# Exploring a nanobody interface with a DUF7716 protein

The starting design is a 116-residue nanobody modelled against a DUF7716 domain-containing protein from Gammaproteobacteria. It sits across a largely acidic surface, using both its complementarity-determining loops (CDRs) and its framework. All structures and changes in binding here come from computation, not experiment.

Target sequence: MKLINVITDRSSLDESYTIYATTPWTKNSECVVEYEPDDGALPDAAKINGMKYFIEVFLLNEFVEGWLANSNVKPSDEEICQRVIYYAQNDA

Starting binder: QLQLVESGGGLVQAGGSLRLSCTASGSTHDMGWFRQGPGKEREFVAYIVVRRGSKYYADSVKGRFTISRDNAKNTLYLQMNSLKSEDTAVYYCAARPKEDRDKRVWGKGTRVTVSS

The predicted pose of the binder on its target:
Amino acid sequence: MKLINVITDRSSLDESYTIYATTPWTKNSECVVEYEPDDGALPDAAKINGMKYFIEVFLLNEFVEGWLANSNVKPSDEEICQRVIYYAQNDA
Amino acid sequence: QLQLVESGGGLVQAGGSLRLSCTASGSTHDMGWFRQGPGKEREFVAYIVVRRGSKYYADSVKGRFTISRDNAKNTLYLQMNSLKSEDTAVYYCAARPKEDRDKRVWGKGTRVTVSS
Repeated sequence: MKLINVITDRSSLDESYTIYATTPWTKNSECVVEYEPDDGALPDAAKINGMKYFIEVFLLNEFVEGWLANSNVKPSDEEICQRVIYYAQNDA
Repeated sequence: QLQLVESGGGLVQAGGSLRLSCTASGSTHDMGWFRQGPGKEREFVAYIVVRRGSKYYADSVKGRFTISRDNAKNTLYLQMNSLKSEDTAVYYCAARPKEDRDKRVWGKGTRVTVSS
């Protein structure tokens, strides 16, 4: 899955999921969306593919909702994706 | 290794209040509270990103619960007001170490029981 597609379709995701993505993070990063393992480590699919923790779905939804609430202009999917990547990179 | 120690759980009547605490043994990127009710999956309750101070709440607790942190003590708090029977759960503190965001660390949990 590409990161931009997962972020664009975020409303279809279980909020209990976590997004893991290949670094450096771009809109085209490969990602997986899974429950975090009970021990808090990376899931096997992320490890096998060299992916890092990106963001929990519940944080993604709350962050984007807050950002959109302050704008009269609807951002594009690419703008939303880039803003989320910036949030994740810069210690949200 | 980062360690988390929760306290403050107990038995309380509906409409009452409790304050949970979680002390971290080291620096954290983020900290939060999750809970697991009987026969249910663990669910998000409240979360704080330490550096920015950004706070997030599950819809079910907004307006009733307040998350806060004492930076000097590395201690996370959850003030729980207007408690309901559906808030009955084991509450877990969780954090990601500042130096390794690929590993979330969990506390052992503290039990909260809300009686009618």

Numbering is sequential along each chain and follows no antibody scheme. The binder's Phe34, Phe44 and Tyr47 cover target Phe58 and Leu59, while its CDR3 residues Arg96 and Arg104 pair with target Glu36 and Glu56. Each trial makes substitutions in the parent, the best binder design so far.

## Trial 1

Problem: In CDR3, Arg101 forms a salt bridge with target Asp91, and Lys103 touches target Ala41 and hydrogen-bonds to the Asp39 backbone. What does p.Arg101Leu/p.Lys103Tyr do to target engagement?

Solution: Weaker engagement is predicted, so the parent stays. The variant has no reliable placement, though shedding two positive charges may hurt against an acidic surface.

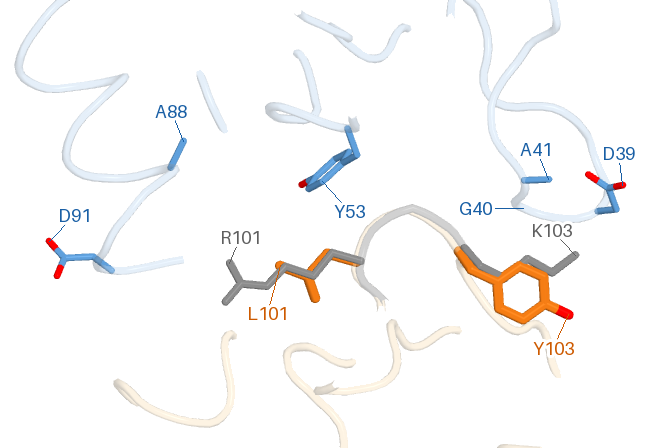
The p.Arg101Leu/p.Lys103Tyr sites near target Asp39, Ala41 and Asp91, with old side chains gray, new ones orange and target residues blue. Each close-up shows one of several predicted models, with close polar atoms joined by dashes; the text follows the consensus of the predictions, so the two can differ.

## Trial 2

Problem: CDR2's Arg51 rests against target Asp91, while binder Arg104 pairs with target Glu36 and Glu56 and shares a backbone hydrogen bond with Gly40. True or false: p.Arg51His/p.Arg104Tyr would boost predicted affinity.

Solution: False; predicted affinity goes down, and the parent remains. The new contacts are uncertain, but tyrosine's inability to offset the glutamates' charge may contribute.

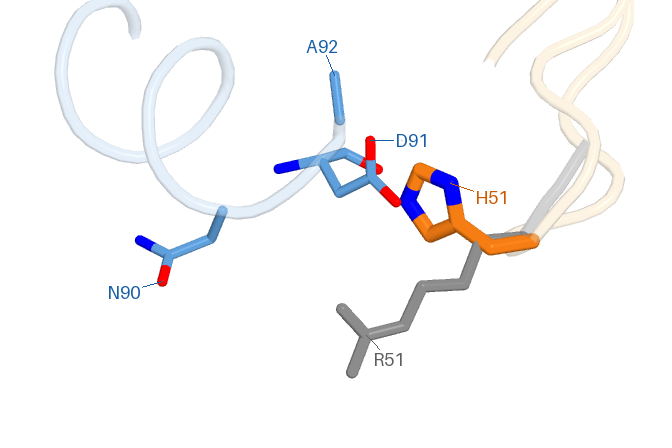
The p.Arg51His site, overlaid on the parent's pose, near target Asn90, Asp91 and Ala92.

## Trial 3

Problem: Binder Tyr47 touches target Leu59, Arg51 touches target Asp91, and Arg96 bridges target Glu36 and Glu56. Binder Asp102 pairs with target Lys52 and hydrogen-bonds to the Tyr53 backbone. Is p.Tyr47Asn/p.Arg51Pro/p.Arg96Lys/p.Asp102Ile predicted to strengthen or weaken binding?

Solution: It is predicted to weaken it and is dropped. No clear pose emerges, and lost aromatic packing or lost polar bonds could each be responsible.

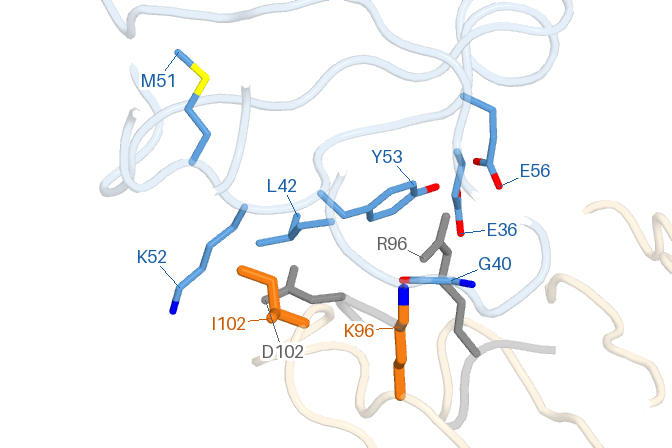
The p.Arg96Lys/p.Asp102Ile sites with target Glu36, Lys52, Tyr53 and Glu56.

## Trial 4

Problem: Binder Arg101 and Asp102 form salt bridges with target Asp91 and Lys52, respectively. Predict the consequence of p.Arg101Lys/p.Asp102Phe for target engagement.

Solution: Expect weaker engagement; the parent is kept. The variant's placement is unresolved. Lysine preserves the charge at 101, making the exchange of a small acid for a bulky ring the likelier cause.

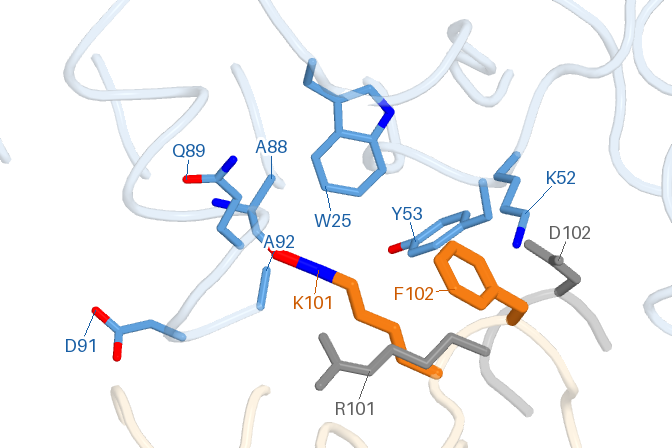
The p.Arg101Lys/p.Asp102Phe sites with target Lys52, Tyr53 and Asp91.

## Trial 5

Problem: Binder Tyr47, Asp102 and Lys103 meet target Leu59, Lys52 and Ala41, respectively, while CDR2's Ser54 has no lasting partner. True or false: p.Tyr47Asn/p.Ser54Ile/p.Asp102Ile/p.Lys103Tyr would boost predicted affinity.

Solution: False; predicted affinity falls, and nothing carries forward. No dependable contacts emerge. Asn47 and Ile102 recur from trial 3, which makes them suspects without isolating either.

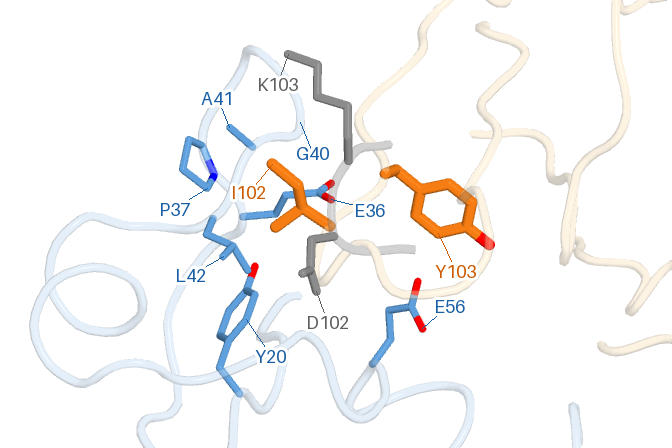
The p.Asp102Ile/p.Lys103Tyr sites, overlaid on the parent's pose, near target Glu36, Ala41 and Leu42.

## Trial 6

Problem: Binder Asp102 lies against target Leu42 and Lys52, and binder Lys103 reaches the target's Asp39 backbone. Is p.Asp102Ser/p.Lys103Leu predicted to strengthen or weaken binding?

Solution: It is predicted to weaken it, so the parent stands. The pose is uncertain, but serine's small size suggests that lost charge, beyond any crowding, matters at 102.

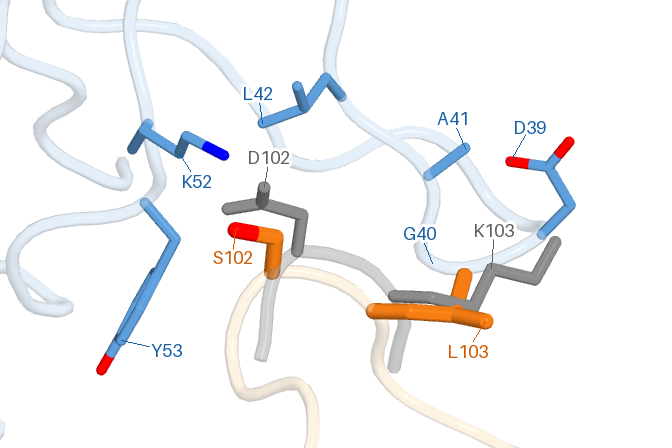
The p.Asp102Ser/p.Lys103Leu sites with target Asp39, Leu42 and Lys52.

## Trial 7

Problem: CDR2's Arg52 hydrogen-bonds to the backbone of the target's last residue, Ala92. Just past that loop, Tyr56 touches target Leu59 and Glu62 and hydrogen-bonds to Tyr87. How does p.Arg52Lys/p.Tyr56Thr affect engagement?

Solution: Computed engagement weakens, and the pair is discarded. Without a trustworthy pose the cause stays open, although lysine may not reproduce arginine's reach and hydrogen bonding.

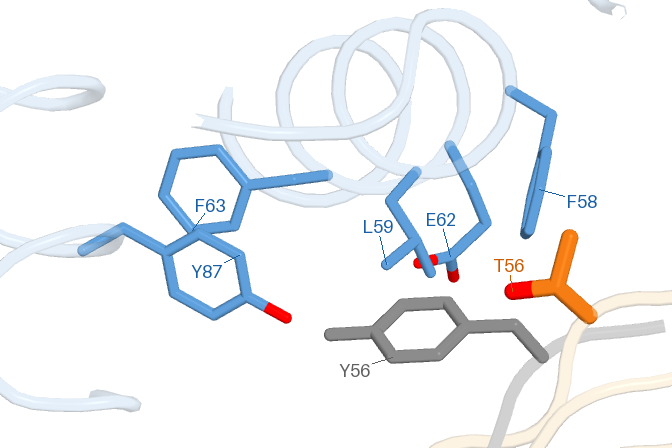
The p.Tyr56Thr site with target Leu59, Glu62 and Tyr87.

## Trial 8

Problem: CDR2's Val49 only grazes target Tyr87 and Asp91, whereas binder Tyr56 hydrogen-bonds to that tyrosine. True or false: p.Val49Tyr/p.Tyr56Ile would boost predicted affinity.

Solution: False; predicted affinity stays about level, and the parent is retained. Tyr49 hydrogen-bonds to target Glu56 and touches Leu59, while Ile56 meets target Phe58, Leu59 and Glu62. Binder Phe34 and Tyr47 lose their packing on that patch, so gains and losses may cancel.

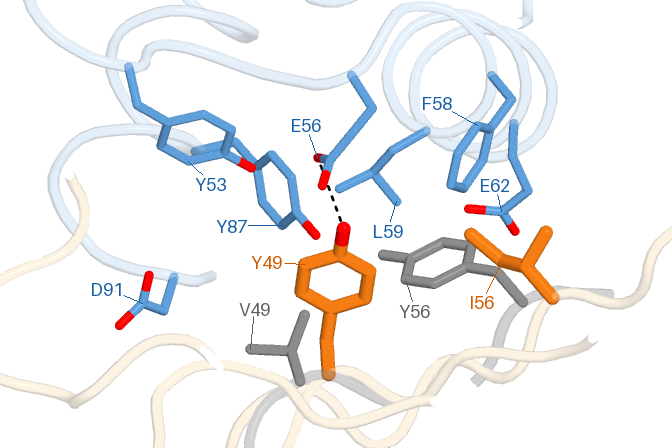
The p.Val49Tyr/p.Tyr56Ile sites with target Glu56, Phe58, Leu59 and Glu62.

## Trial 9

Problem: Binder Asp102 bonds with target Lys52 and Tyr53, and binder Lys103 with target Asp39. Is p.Asp102Met/p.Lys103Trp predicted to strengthen or weaken binding?

Solution: It is predicted to weaken it and is set aside. The variant finds no convincing position, perhaps because methionine cannot replace aspartate's polar bonds.

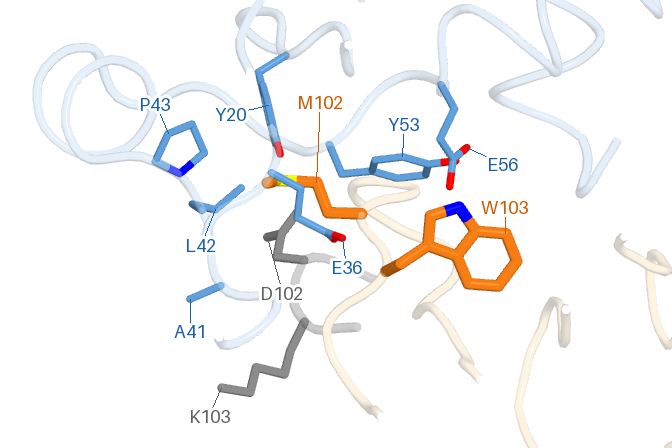
The p.Asp102Met/p.Lys103Trp sites, overlaid on the parent's pose, near target Ala41, Leu42 and Tyr53.

## Trial 10

Problem: Binder Val49 and Tyr56 adjoin target Tyr87, Arg101 pairs with target Asp91, and Arg104 with target Glu36 and Glu56. Predict the consequence of p.Val49Asn/p.Tyr56Trp/p.Arg101Tyr/p.Arg104Trp for engagement.

Solution: Little change is predicted, and the parent stays. The binder docks differently: Asn49 and Tyr101 hydrogen-bond to target Glu36, Trp56 nestles among target Tyr53, Ile55, Leu59, Tyr87 and Ala88, and Trp104 meets target Phe58. New aromatic packing may compensate for the lost salt bridges.

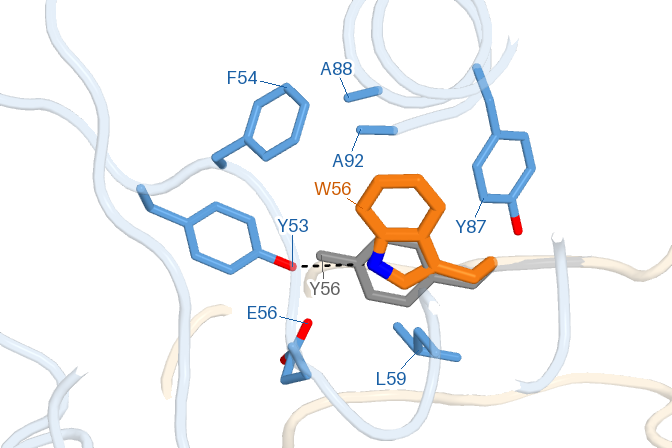
The p.Tyr56Trp site, with the parent overlaid on the new pose, near target Tyr53, Leu59 and Tyr87.

## Trial 11

Problem: Binder Tyr56 hydrogen-bonds to target Tyr87, and binder Arg104 bridges target Glu36 and Glu56. True or false: p.Tyr56Phe/p.Arg104Gly would boost predicted affinity.

Solution: False; predicted affinity drops, leaving the parent in place. The contacts cannot be assigned, but glycine removes arginine's charge without offering tryptophan's packing surface, a plausible cost.

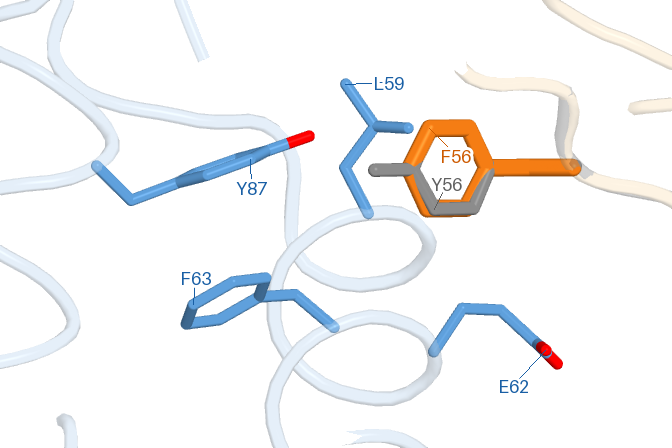
The p.Tyr56Phe site, overlaid on the parent's pose, near target Leu59, Glu62 and Tyr87.

## Trial 12

Problem: Binder Val49 brushes target Tyr87, while binder Arg52, Asp102 and Lys103 bond with target Ala92, Lys52 and Asp39, respectively. Is p.Val49Leu/p.Arg52Val/p.Asp102Gly/p.Lys103Ser predicted to strengthen or weaken binding?

Solution: It is predicted to weaken it and is not kept. Its placement is doubtful, possibly because two loops lose polar anchors at once.

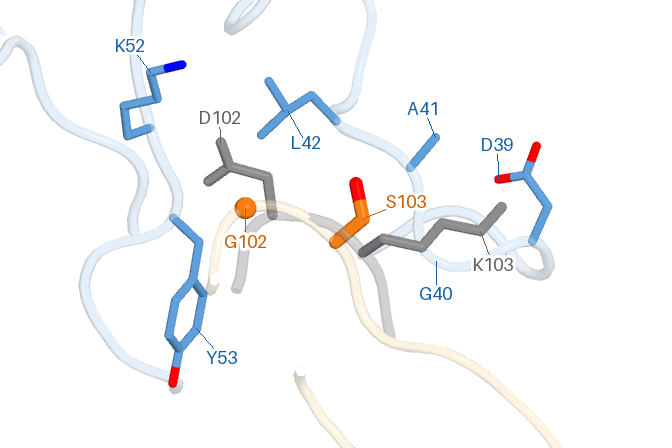
The p.Asp102Gly/p.Lys103Ser sites with target Asp39, Ala41 and Lys52.

## Trial 13

Problem: Asp30 in CDR1 and Lys98 in CDR3 have no consistent target partners. Binder Val49 skims target Tyr87 and Asp91, and binder Lys103 contacts target Asp39 and Ala41. What does p.Asp30Ser/p.Val49Ile/p.Lys98Leu/p.Lys103Tyr do to engagement?

Solution: Far stronger engagement is predicted, and this variant becomes the parent. Ile49 touches target Ala92, Tyr103 rests on target Ala41 without the Asp39 bond, and Ser30 and Leu98 still lack partners. These contacts do not explain so large a gain. Altered loop shape might, but no single substitution can be credited.

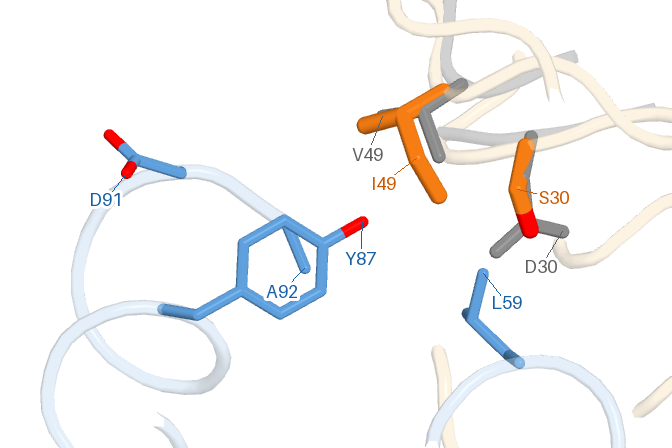
The p.Asp30Ser/p.Val49Ile sites with target Leu59, Tyr87, Asp91 and Ala92.

## Trial 14

Problem: In the new parent, Arg52 pairs with target Asp91, Tyr56 bonds to target Tyr87, Arg96 bridges target Glu36 and Glu56, and Tyr103 covers target Ala41. True or false: p.Arg52Ile/p.Tyr56Phe/p.Arg96Tyr/p.Tyr103Asn would boost predicted affinity.

Solution: False; predicted affinity falls sharply, and the parent holds. No credible pose remains, plausibly because salt bridges to two acidic sites vanish together.

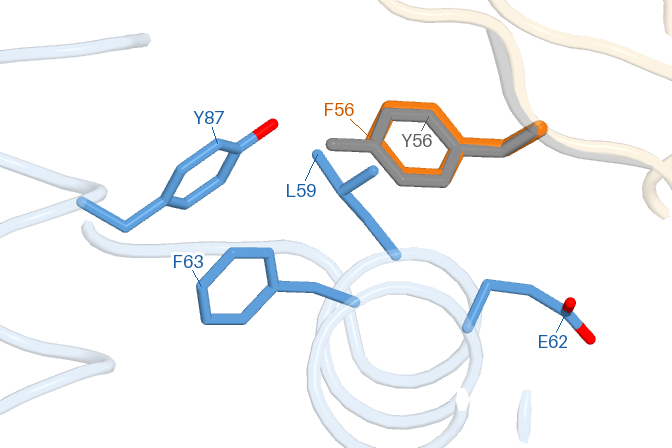
The p.Tyr56Phe site, overlaid on the parent's pose, near target Leu59, Phe63 and Tyr87.

## Trial 15

Problem: Binder Ile49 touches target Ala92, while binder Tyr56 lies on target Leu59, Glu62 and Phe63 and bonds to Tyr87. Is p.Ile49Val/p.Tyr56Ala predicted to strengthen or weaken binding?

Solution: It is predicted to strengthen it and becomes the parent. The restored Val49 meets target Leu59, and Ala56 touches target Glu62. Binder Ser54 now hydrogen-bonds to target Tyr87, binder Arg42 bonds to the target's Asp38 backbone, and binder Asp59 no longer sits near the like-charged target Glu62. Removing the ring may let the surfaces settle together better, though alanine is not tested alone.

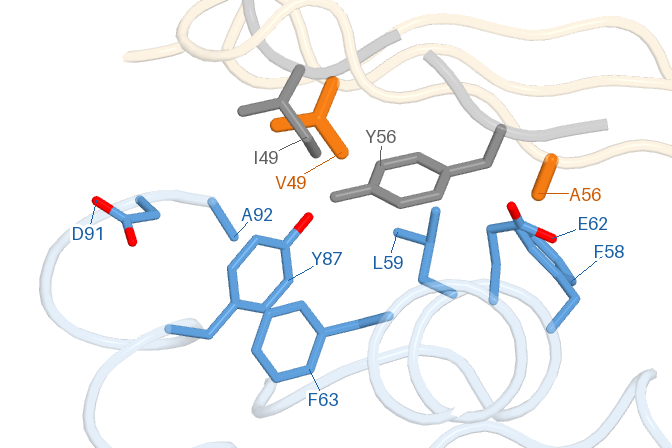
The p.Ile49Val/p.Tyr56Ala sites with target Leu59, Glu62, Tyr87 and Ala92.

## Trial 16

Problem: Binder Val49 touches target Leu59, Arg52 pairs with target Asp91, Ser54 bonds to target Tyr87, and Arg96 bridges target Glu36 and Glu56. Predict the consequence of p.Val49Ile/p.Arg52Lys/p.Ser54Ile/p.Arg96Lys for engagement.

Solution: Weaker engagement is predicted, so the parent stays. Ile49 still touches target Leu59, and Ile54 trades the hydrogen bond for packing against target Phe63 and Tyr87. Lys52 loses the salt bridge to target Asp91, and Lys96 the one to target Glu56. Arginine's broad guanidinium group may therefore matter beyond its charge.

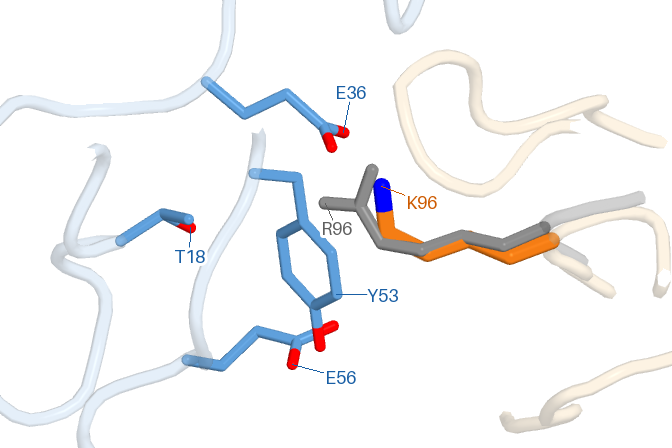
The p.Arg96Lys site with target Thr18, Glu36, Tyr53 and Glu56.

## What this target asks of a binder

The best design comes from trial 15. It differs from the start by p.Asp30Ser/p.Tyr56Ala/p.Lys98Leu/p.Lys103Tyr and is predicted to bind far better, with a confidently modelled interface.

Final binder: QLQLVESGGGLVQAGGSLRLSCTASGSTHSMGWFRQGPGKEREFVAYIVVRRGSKAYADSVKGRFTISRDNAKNTLYLQMNSLKSEDTAVYYCAARPLEDRDYRVWGKGTRVTVSS

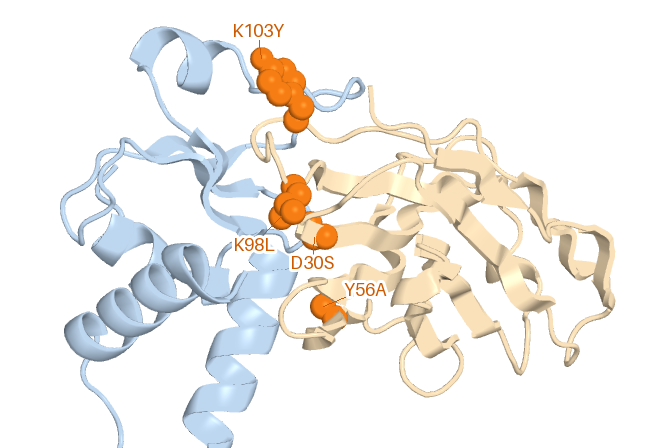
The whole final complex, with the target pale blue, the binder pale orange and side chains that differ from the start as orange spheres.

The predictions favor arginines at binder positions 96 and 104 for target Glu36 and Glu56, another at 52 for target Asp91, and aspartate at 102 for target Lys52 and the Tyr53 backbone. The binder's Phe34, Phe44, Tyr47 and Val49 supply nonpolar cover for target Phe58 and Leu59. Also favored are a small residue at 56 alongside a hydrogen-bonding Ser54, and Tyr103 against target Ala41, together with Ser30 and Leu98, whose roles remain unexplained.

The predictions discourage replacing binder Asp102, Arg52 or Arg96, even with lysine for the arginines, and losing Arg104 is tolerated only in a different pose. Because every trial combines substitutions, these preferences are inferences from recurring patterns.